A nanobody against very short patch repair endonuclease

The surface this nanobody covers on very short patch repair endonuclease, a DNA repair enzyme, consists of one face of a helix, a neighbouring loop and nearby strands. It mixes nonpolar side chains with charged ones and exposed backbone. All structures and outcomes described here come from computation, and none has been measured.

Target sequence: MADRLTPEQRRLNMSRIRCRDTKPEFAVRRALHSMGFRYRLHVGDLPGRPDLVLPKWRCVVQVHGCFWHGHGCALFRWPATRQEFWREKIAGNVRRDRRNEAELMERGWRLVTVWECALKGRLRLHEDEFRAALAESVRSAQSQCEISSRPEPPPYEA

Starting nanobody: QVQLVESGGGLVQAGGSLRLSCAASESTFSYYYLGWFRQAPGPEREFVATISYNGRNTYYRNSVKGRFTISRDNAKNTVYLQMNNMKPEDTAVYYCAAGFNARNARPESYPYWGQGTQVTVSS

This is the structural model for those sequences.
């Protein structure tokens, strides 16, 4: 099977990407572009090969899938089978993440992490909330910022 | 893989203070979020506090904000819970837990747990 999609399949995939099925990476790129931020994609010589680099702000933006990176949010559930395998697999991913983040910051980069749950699921940020958080994080003086879903409401607040 | 051992539990009078410690066996302790949970009689472990792997972010159950402080010393592989102005409703078995990016108050996000230490607050 060819690695490239047919024109019809590509059009359908782009439609899904722009709608409710938009991958978080594309949502972040679209938000940055719409707000006038200049960015470069997939700079290969940086630790972790971050998704986006904004040189003017000395800032790296990375997008993390909540399962793969062990994010304790409403989207995350441990698999029912092979629990020891998954625990070790995710632990290894997190260790690699910590190492990459430390090295990026040691090289003078600021880091913004966008979690999948910020853009997907019932607790996802509204578009305006996400855009504001992203702009604030990119402009921040803080060396490390994270953007995630709204918090789960406490069970007793009903 | 990660072994967690709580200490510092005991009996304290209402209004008093107690400091819990949790020592970890893992040399990569600084890669984990650490949290404290508690269980009074009943089925659910209740979130108390969590601290991020680098110590920069802390999260608290509303009923303990201003009274409890979570902190960590990554050189000693230890997390602490300083509990001030304690109340009888704080009586529980307190558990240390380790997870990866556990920002929510959800016990299922934490794959590693200690055995617990009893805290009893007398009126």
């Amino acid at each position: 099977m060819a690695d490239r999609l047919t024109p019809e399949q590509r059009r359908l995939n782009m439609s899904r990407i722009r709608c409710r099925d938009t991958k978080p990476e594309f949502a972040v790129r679209r938000a940055l572009h719409s707000m006038g931020f200049r960015y470069r994609l997939h700079v290969g010589d940086l630790p972790g090969r971050p998704d986006l680099v904004l040189p003017k702000w000395r800032c790296v933006v990375q997008v993390h899938g909540c399962f793969w990176h062990g994010h304790g949010c409403a989207l995350f559930r441990w698999p029912a089978t092979r629990q020891e395998f998954w625990r070790e697999k995710i632990a290894g991913n997190v260790r690699r993440d910590r190492r990459n983040e430390a090295e990026l910051m040691e090289r003078g980069w600021r880091l913004v992490t966008v979690w999948e749950c910020a853009l997907k699921g019932r607790l996802r940020l509204h578009e305006d909330e996400f855009r504001a958080a992203l702009a604030e994080s990119v402009r921040s003086a803080q060396s490390q910022c994270e953007i995630s879903s709204r918090p789960e409401p406490p069970p007793y607040e009903a | 893989q990660v072994q967690l051992v709580e200490s510092g539990g005991g009996l304290v009078q209402a209004g008093g203070s107690l400091r819990l410690s949790c020592a970890a066996s893992e040399s990569t302790f600084s890669y984990y979020y650490l949290g404290w949970f508690r269980q009074a009689p009943g089925p659910e472990r209740e979130f108390v506090a969590t601290i991020s792997y680098n110590g920069r972010n802390t999260y608290y159950r509303n009923s303990v904000k201003g009274r409890f402080t979570i902190s960590r010393d990554n050189a000693k592989n230890t997390v602490y819970l300083q509990m001030n102005n304690m109340k009888p409703e704080d009586t529980a078995v307190y558990y240390c837990a380790a997870g990866f990016n556990a920002r929510n108050a959800r016990p299922e996000s934490y794959p590693y747990w200690g055995q617990g230490t009893q805290v009893t607050v007398s009126s």

Residues are numbered sequentially along each chain, without an antibody numbering scheme. Every substitution is in the binder, and each variant is built on and compared with the current lead, initially the starting nanobody.

Y31->V + A102->T gives a better predicted binder and becomes the current lead. In CDR1, the tyrosine lay against target R95 and R98. Valine rests on V94 and R95 and keeps the backbone hydrogen bond to R98, so a compact nonpolar side chain plausibly suits this stretch of helix. Position 102 in CDR3 only grazes target G72 before and after. Neither substitution can be credited separately.

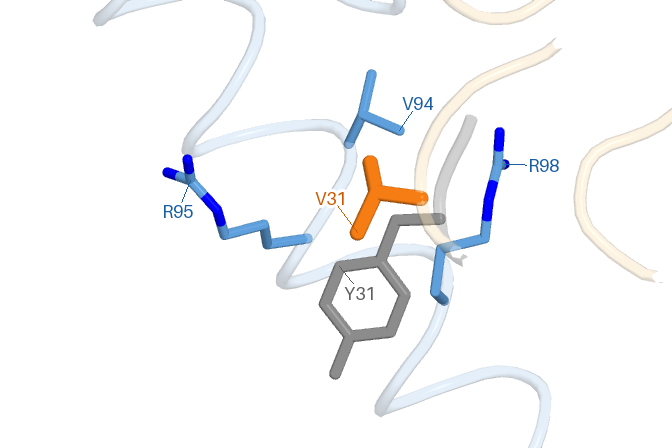
Y31->V beside target V94, R95 and R98, with the old side chain gray, the new one orange and target residues blue. Dashes in these pictures mark polar contacts in a single prediction; some don't hold up in repeat predictions, and the text doesn't count them.

With Y53->R + F100->E + P111->I, the nanobody is expected to be a much weaker binder, and it adopts a different pose. CDR2 position 53 leaves target R98 and Q144 for the loop around C73. In CDR3, F100 lay against target W78, I90, A91 and V94, whereas glutamate keeps only W78 and forms a salt bridge with R87. I111 largely loses the proline's hold on target W78 and R87. A charge is probably a poor match for the nonpolar patch.

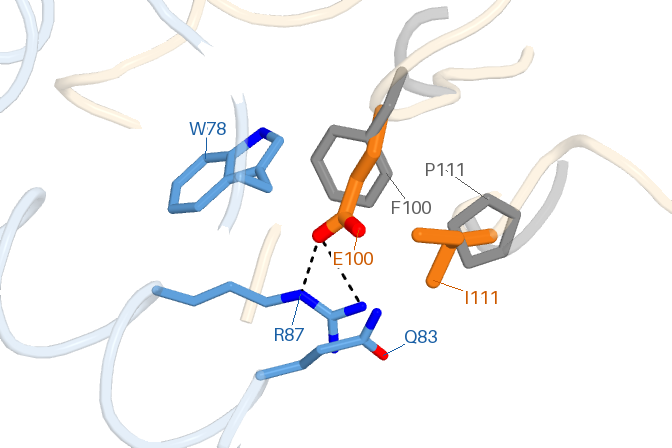
F100->E and P111->I near target W78, Q83 and R87, with the old binder laid onto the new pose.

S109->Y is predicted to strengthen binding and is carried forward. The CDR3 serine offered just a backbone hydrogen bond to target W78. Tyrosine keeps it, lies against target G72, C73, F76 and E152, and hydrogen bonds to E152 and the C73 backbone. Binder N104 and R106 also gain hydrogen bonds, to target E152 and the P153 backbone respectively. As the only substitution, tyrosine earns the credit, probably because it fills space along the loop while offering a polar tip.

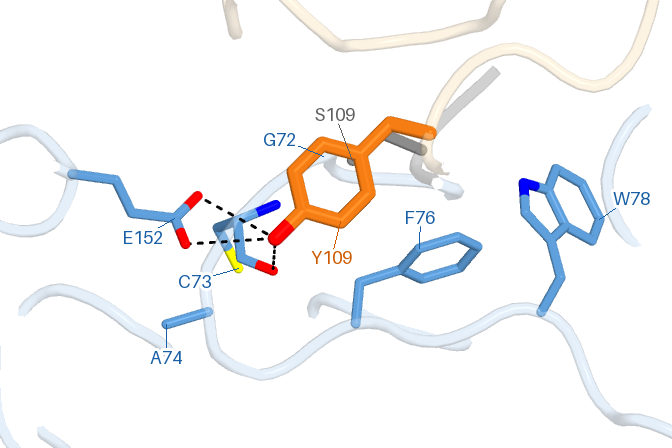
S109->Y among target G72, C73, A74, F76, W78 and E152.

S30->R + Y110->H + Y112->N yields a far poorer predicted binder. Position 30 remains at the fringe of target R98. In CDR3, position 110 loses a light touch on target W78, and asparagine gives up the contact of Y112 with R87. Binder P111 also loses its backbone hydrogen bond to that arginine. The two tyrosines may help seat this end of CDR3.

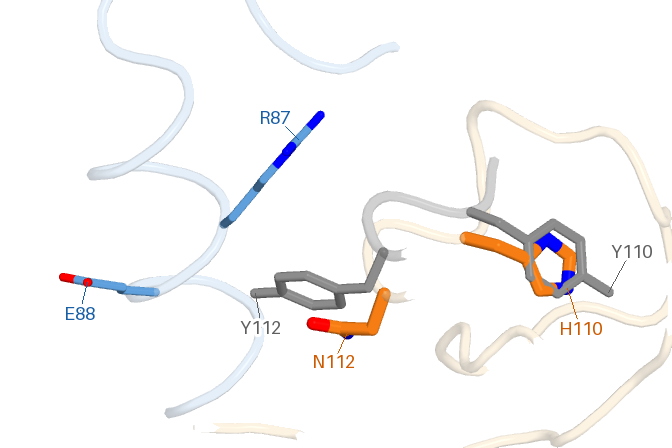
Y112->N and Y110->H near target R87 and E88.

Predicted binding weakens sharply with T28->I + R106->K. CDR1 position 28 loses a marginal contact with target R95. In CDR3, lysine preserves the salt bridge to target E152, but not the arginine's hydrogen bond to the P153 backbone or its contact with P155. Binder Y109 and P111 lose contacts too. These modest changes do not fully explain so large a decline.

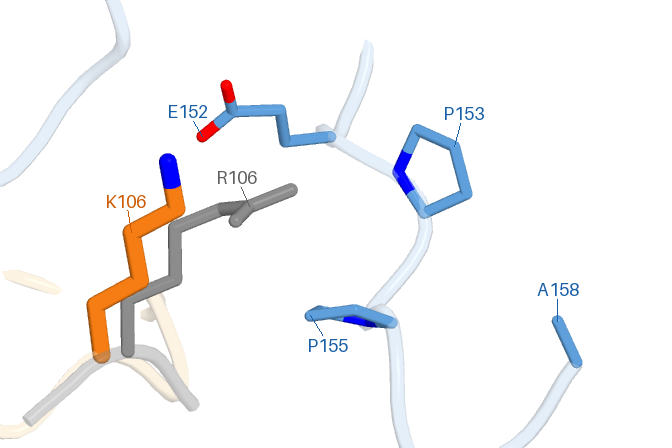
R106->K beside target E152, P153, P155 and A158.

The variant Y33->F + N101->R is expected to be a much weaker binder. Position 33 is peripheral with either ring. In CDR3, N101 hydrogen bonds to target R98 and the backbone of H69, G70 and G72, while nestling against H71 and W115. Arginine keeps much of this and adds salt bridges to target D97 and E101. However, it loses the G70 bond and places a positive charge beside R98, its former partner, which may outweigh the new pairings.

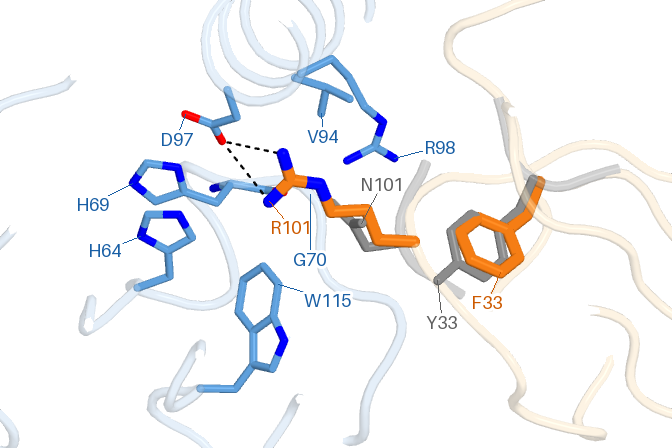
N101->R and Y33->F with target H69, G70, D97, R98 and W115.

V31->Y + N101->S is predicted to weaken binding greatly. The restored tyrosine lacks the valine's contact with target V94 and its backbone bond to R98. Serine retains the backbone bonds to target G70 and G72 but loses H69, R98 and W115. It seems too short to bridge loop and helix, although the reversion at 31 may share the cost.

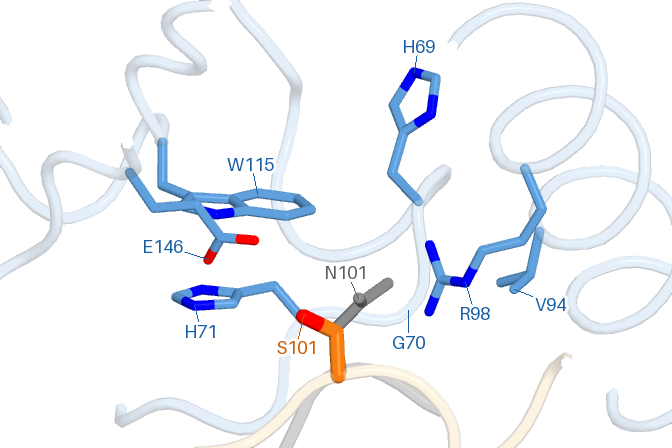
N101->S with target H69, G70, H71, R98 and W115.

A poorer predicted binder results from Y53->S + R103->K + R106->Q. Serine hydrogen bonds to target R98, but the ring's packing there and its bond to Q144 are gone. In CDR3, K103 drops a hydrogen bond to target S148, and neutral Q106 only brushes E152, where arginine made a salt bridge. With contacts thinning at each position, the cause cannot be narrowed to one.

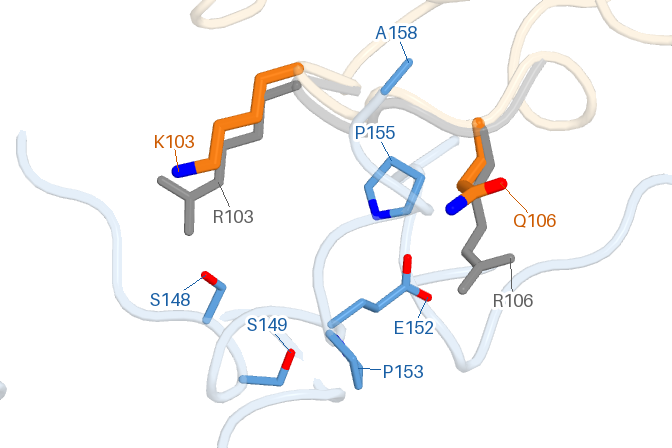
R106->Q and R103->K near target S148, E152, P153 and P155.

Y109->F + Y112->S is expected to make a weaker binder. Phenylalanine still covers target G72, C73 and F76, but the hydrogen bonds to C73, W78 and E152 disappear. S112 no longer reaches target R87. This suggests that the hydroxyl at 109 adds something to the ring, though the loss at 112 could also account for the result.

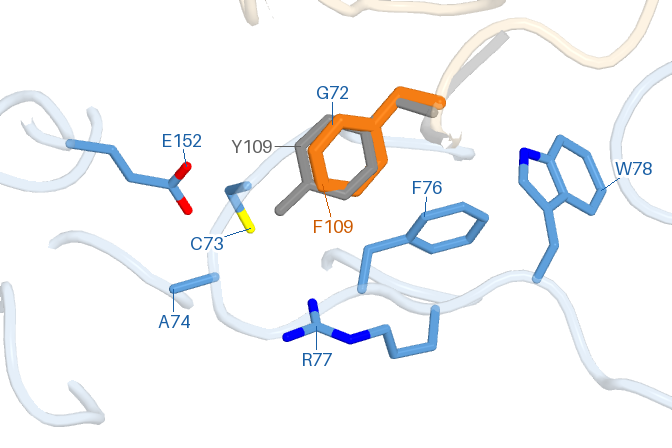
Y109->F among target G72, C73, F76, W78 and E152.

For Y53->R + N101->R, predicted binding is far weaker, and no reliable placement on the target emerges. New contacts therefore cannot be described. Both original residues touched target R98, so electrostatic repulsion from the two added arginines is a reasonable guess.

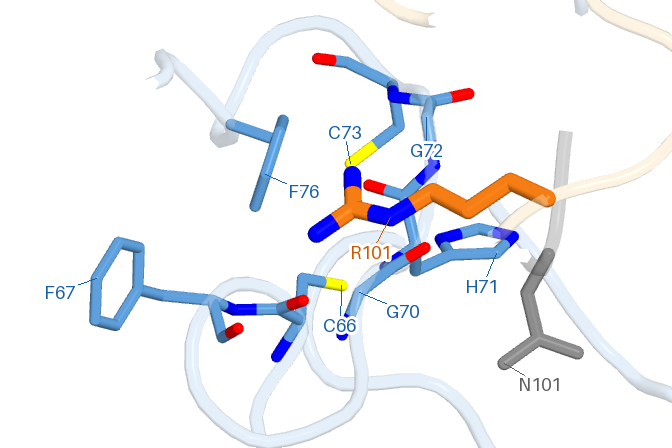
N101->R near target G70, H71, G72 and C73, with the variant laid onto the earlier design's pose.

V31->E + N101->M + E108->V produces a much poorer predicted binder, whose position on the target is also uncertain. Glutamate puts a charge where valine met target V94, and methionine cannot reproduce the hydrogen bonds of the asparagine amide. CDR3 residue E108 had only skimmed target W78. The first two substitutions look the likelier causes, but no dependable structure confirms this.

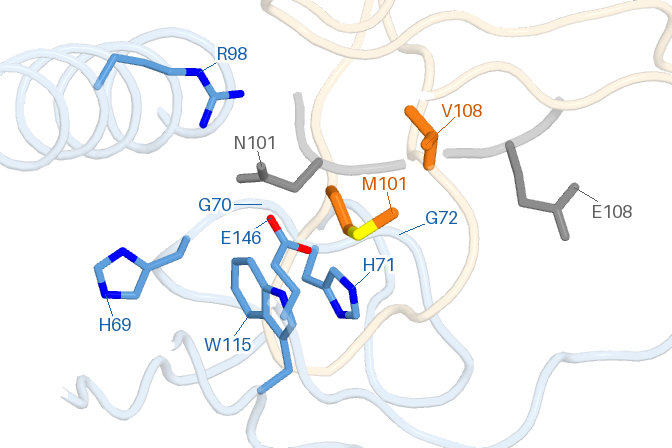
N101->M and E108->V with target H69, G70, H71, R98 and W115, the variant being laid onto the earlier design's pose.

N57->T leaves predicted binding essentially unchanged, and the current lead stays. Neither residue at this CDR2 position makes lasting contact with the target, which fits the neutral result.

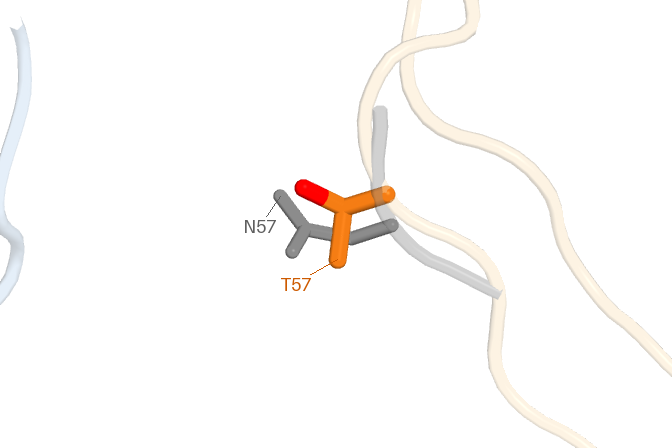
N57->T, with no target residue close enough to be drawn.

A105->N + P111->N + Y112->F is predicted to weaken binding. CDR3 position 105 loses a faint contact with target P155. Proline lay against target W78 and R87, whereas asparagine merely brushes W78, and F112 only skims R87. New hydrogen bonds from binder Y33 to target E146 and from binder Y109 to the target A74 backbone do not compensate. Proline's rigid, nonpolar ring may help hold this corner in shape.

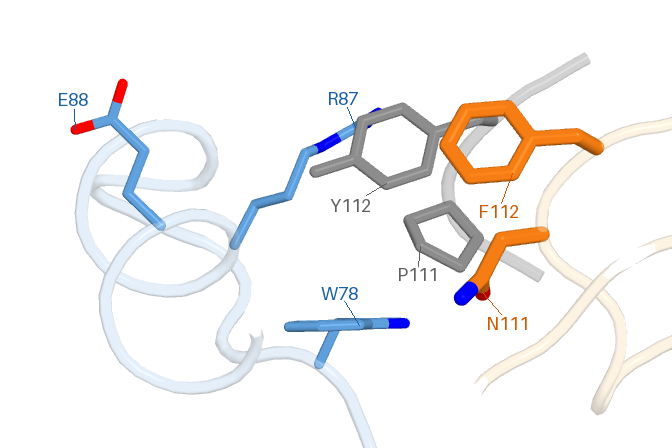
P111->N and Y112->F beside target W78, R87 and E88.

With V31->Y + F100->L + N101->S, a far weaker binder is expected. Leucine keeps target W78 and I90 but misses G70, A91 and V94, suggesting that it is too small to span the patch. Y31 also lacks contact with target V94, and S101 retains only its backbone bonds. Because the other two substitutions already fared badly together, the cost of leucine itself is unknown.

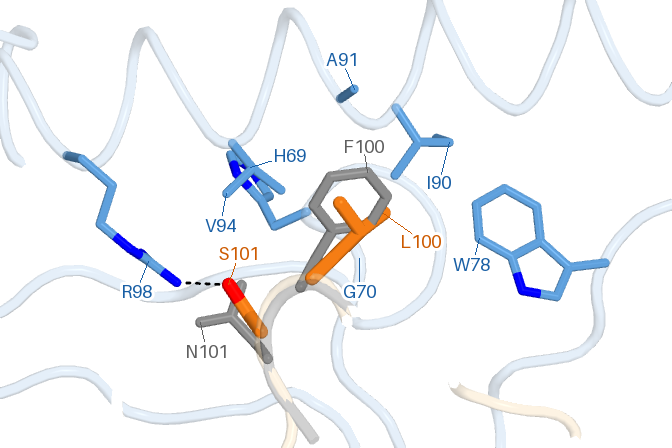
F100->L and N101->S with target H69, G70, W78, I90, A91, V94 and R98.

N57->T + Y59->R + R103->L makes a better predicted binder and becomes the current lead. CDR2 positions 57 and 59 stay clear of the target, and leucine surrenders the hydrogen bond to target S148. Binder N104 gains a bond to the target G72 backbone, while binder N101 loses its bond to G70 and binder R106 loses P153 and P155. The contacts do not explain the gain. Since N57->T alone was neutral, the other substitutions or the combination are the likelier source.

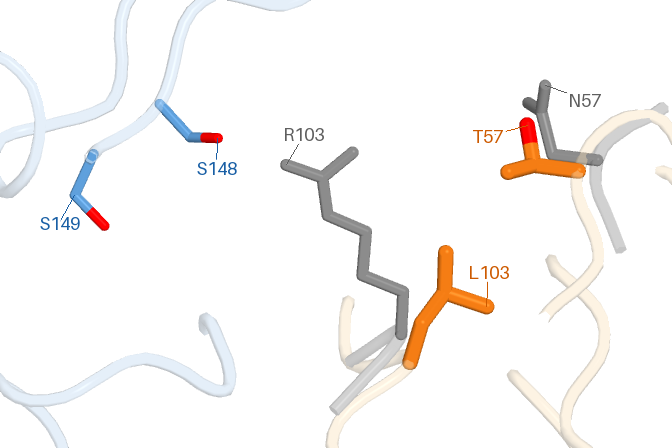
R103->L and N57->T, with target S148 and S149.

T28->S + Y53->R + F100->A is expected to be a much weaker binder. Position 28 loses its slight touch on target R95. R53 forms salt bridges with target E101 and E146, but sits against the like charge of R98 and lacks the bond to Q144. Alanine reaches only target V94, abandoning W78, I90 and A91, and binder V31 slips off V94 and R95. Again, new salt bridges apparently fail to offset the accompanying losses.

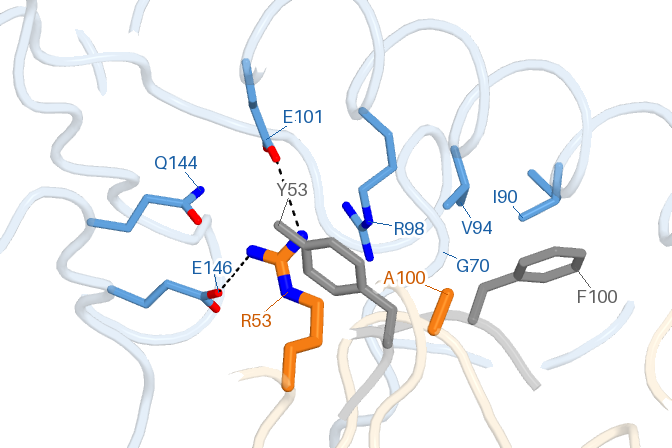
F100->A and Y53->R with target I90, V94, R98, E101, Q144 and E146.

The best design overall carries Y31->V + N57->T + Y59->R + A102->T + R103->L + S109->Y. It is a far better predicted binder than the starting nanobody, and its interface is modelled with confidence.

Final nanobody: QVQLVESGGGLVQAGGSLRLSCAASESTFSVYYLGWFRQAPGPEREFVATISYNGRTTRYRNSVKGRFTISRDNAKNTVYLQMNNMKPEDTAVYYCAAGFNTLNARPEYYPYWGQGTQVTVSS

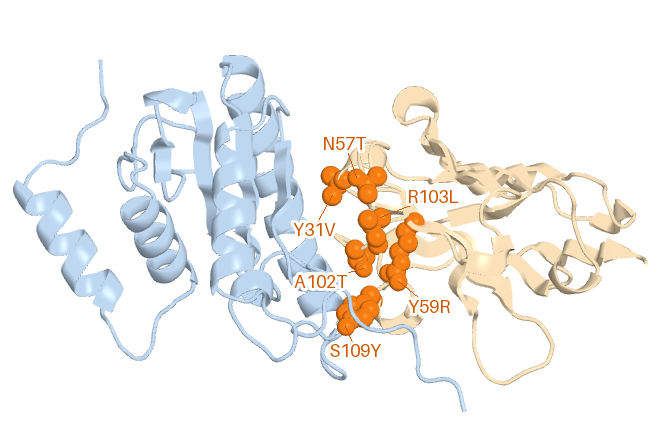
The whole final complex, with the target pale blue, the binder pale orange and side chains that differ from the start as orange spheres.

For this target, the predictions favor an interface carried mainly by CDR3. Binder position 100 suits a large nonpolar ring spanning target W78, I90, A91 and V94. Position 101 suits asparagine, whose compact amide can link the target's loop backbone to R98. Tyrosine at 109 covers target G72, C73 and F76 and bonds to the loop backbone, and it is the only gain traced to a single substitution. Binder N104 adds hydrogen bonds to target G72 and E152, while P111 and Y112 hold the corner at W78 and R87. Outside CDR3, the favored residues are a small nonpolar valine at 31, against target V94 and R95, and a tyrosine at 53, against R98 and Q144.

The predictions disfavor arginine at binder positions 53 and 101, both close to target R98, and smaller or charged residues at 100. Replacing N101, R106, P111 or Y112 also accompanied weaker predicted binding every time, although these warnings all come from combined substitutions. Binder positions 57, 59 and 103 accept change and lie off the final interface. Overall, the predictions favor close packing and hydrogen bonds to the target's backbone over salt bridges gained at their expense.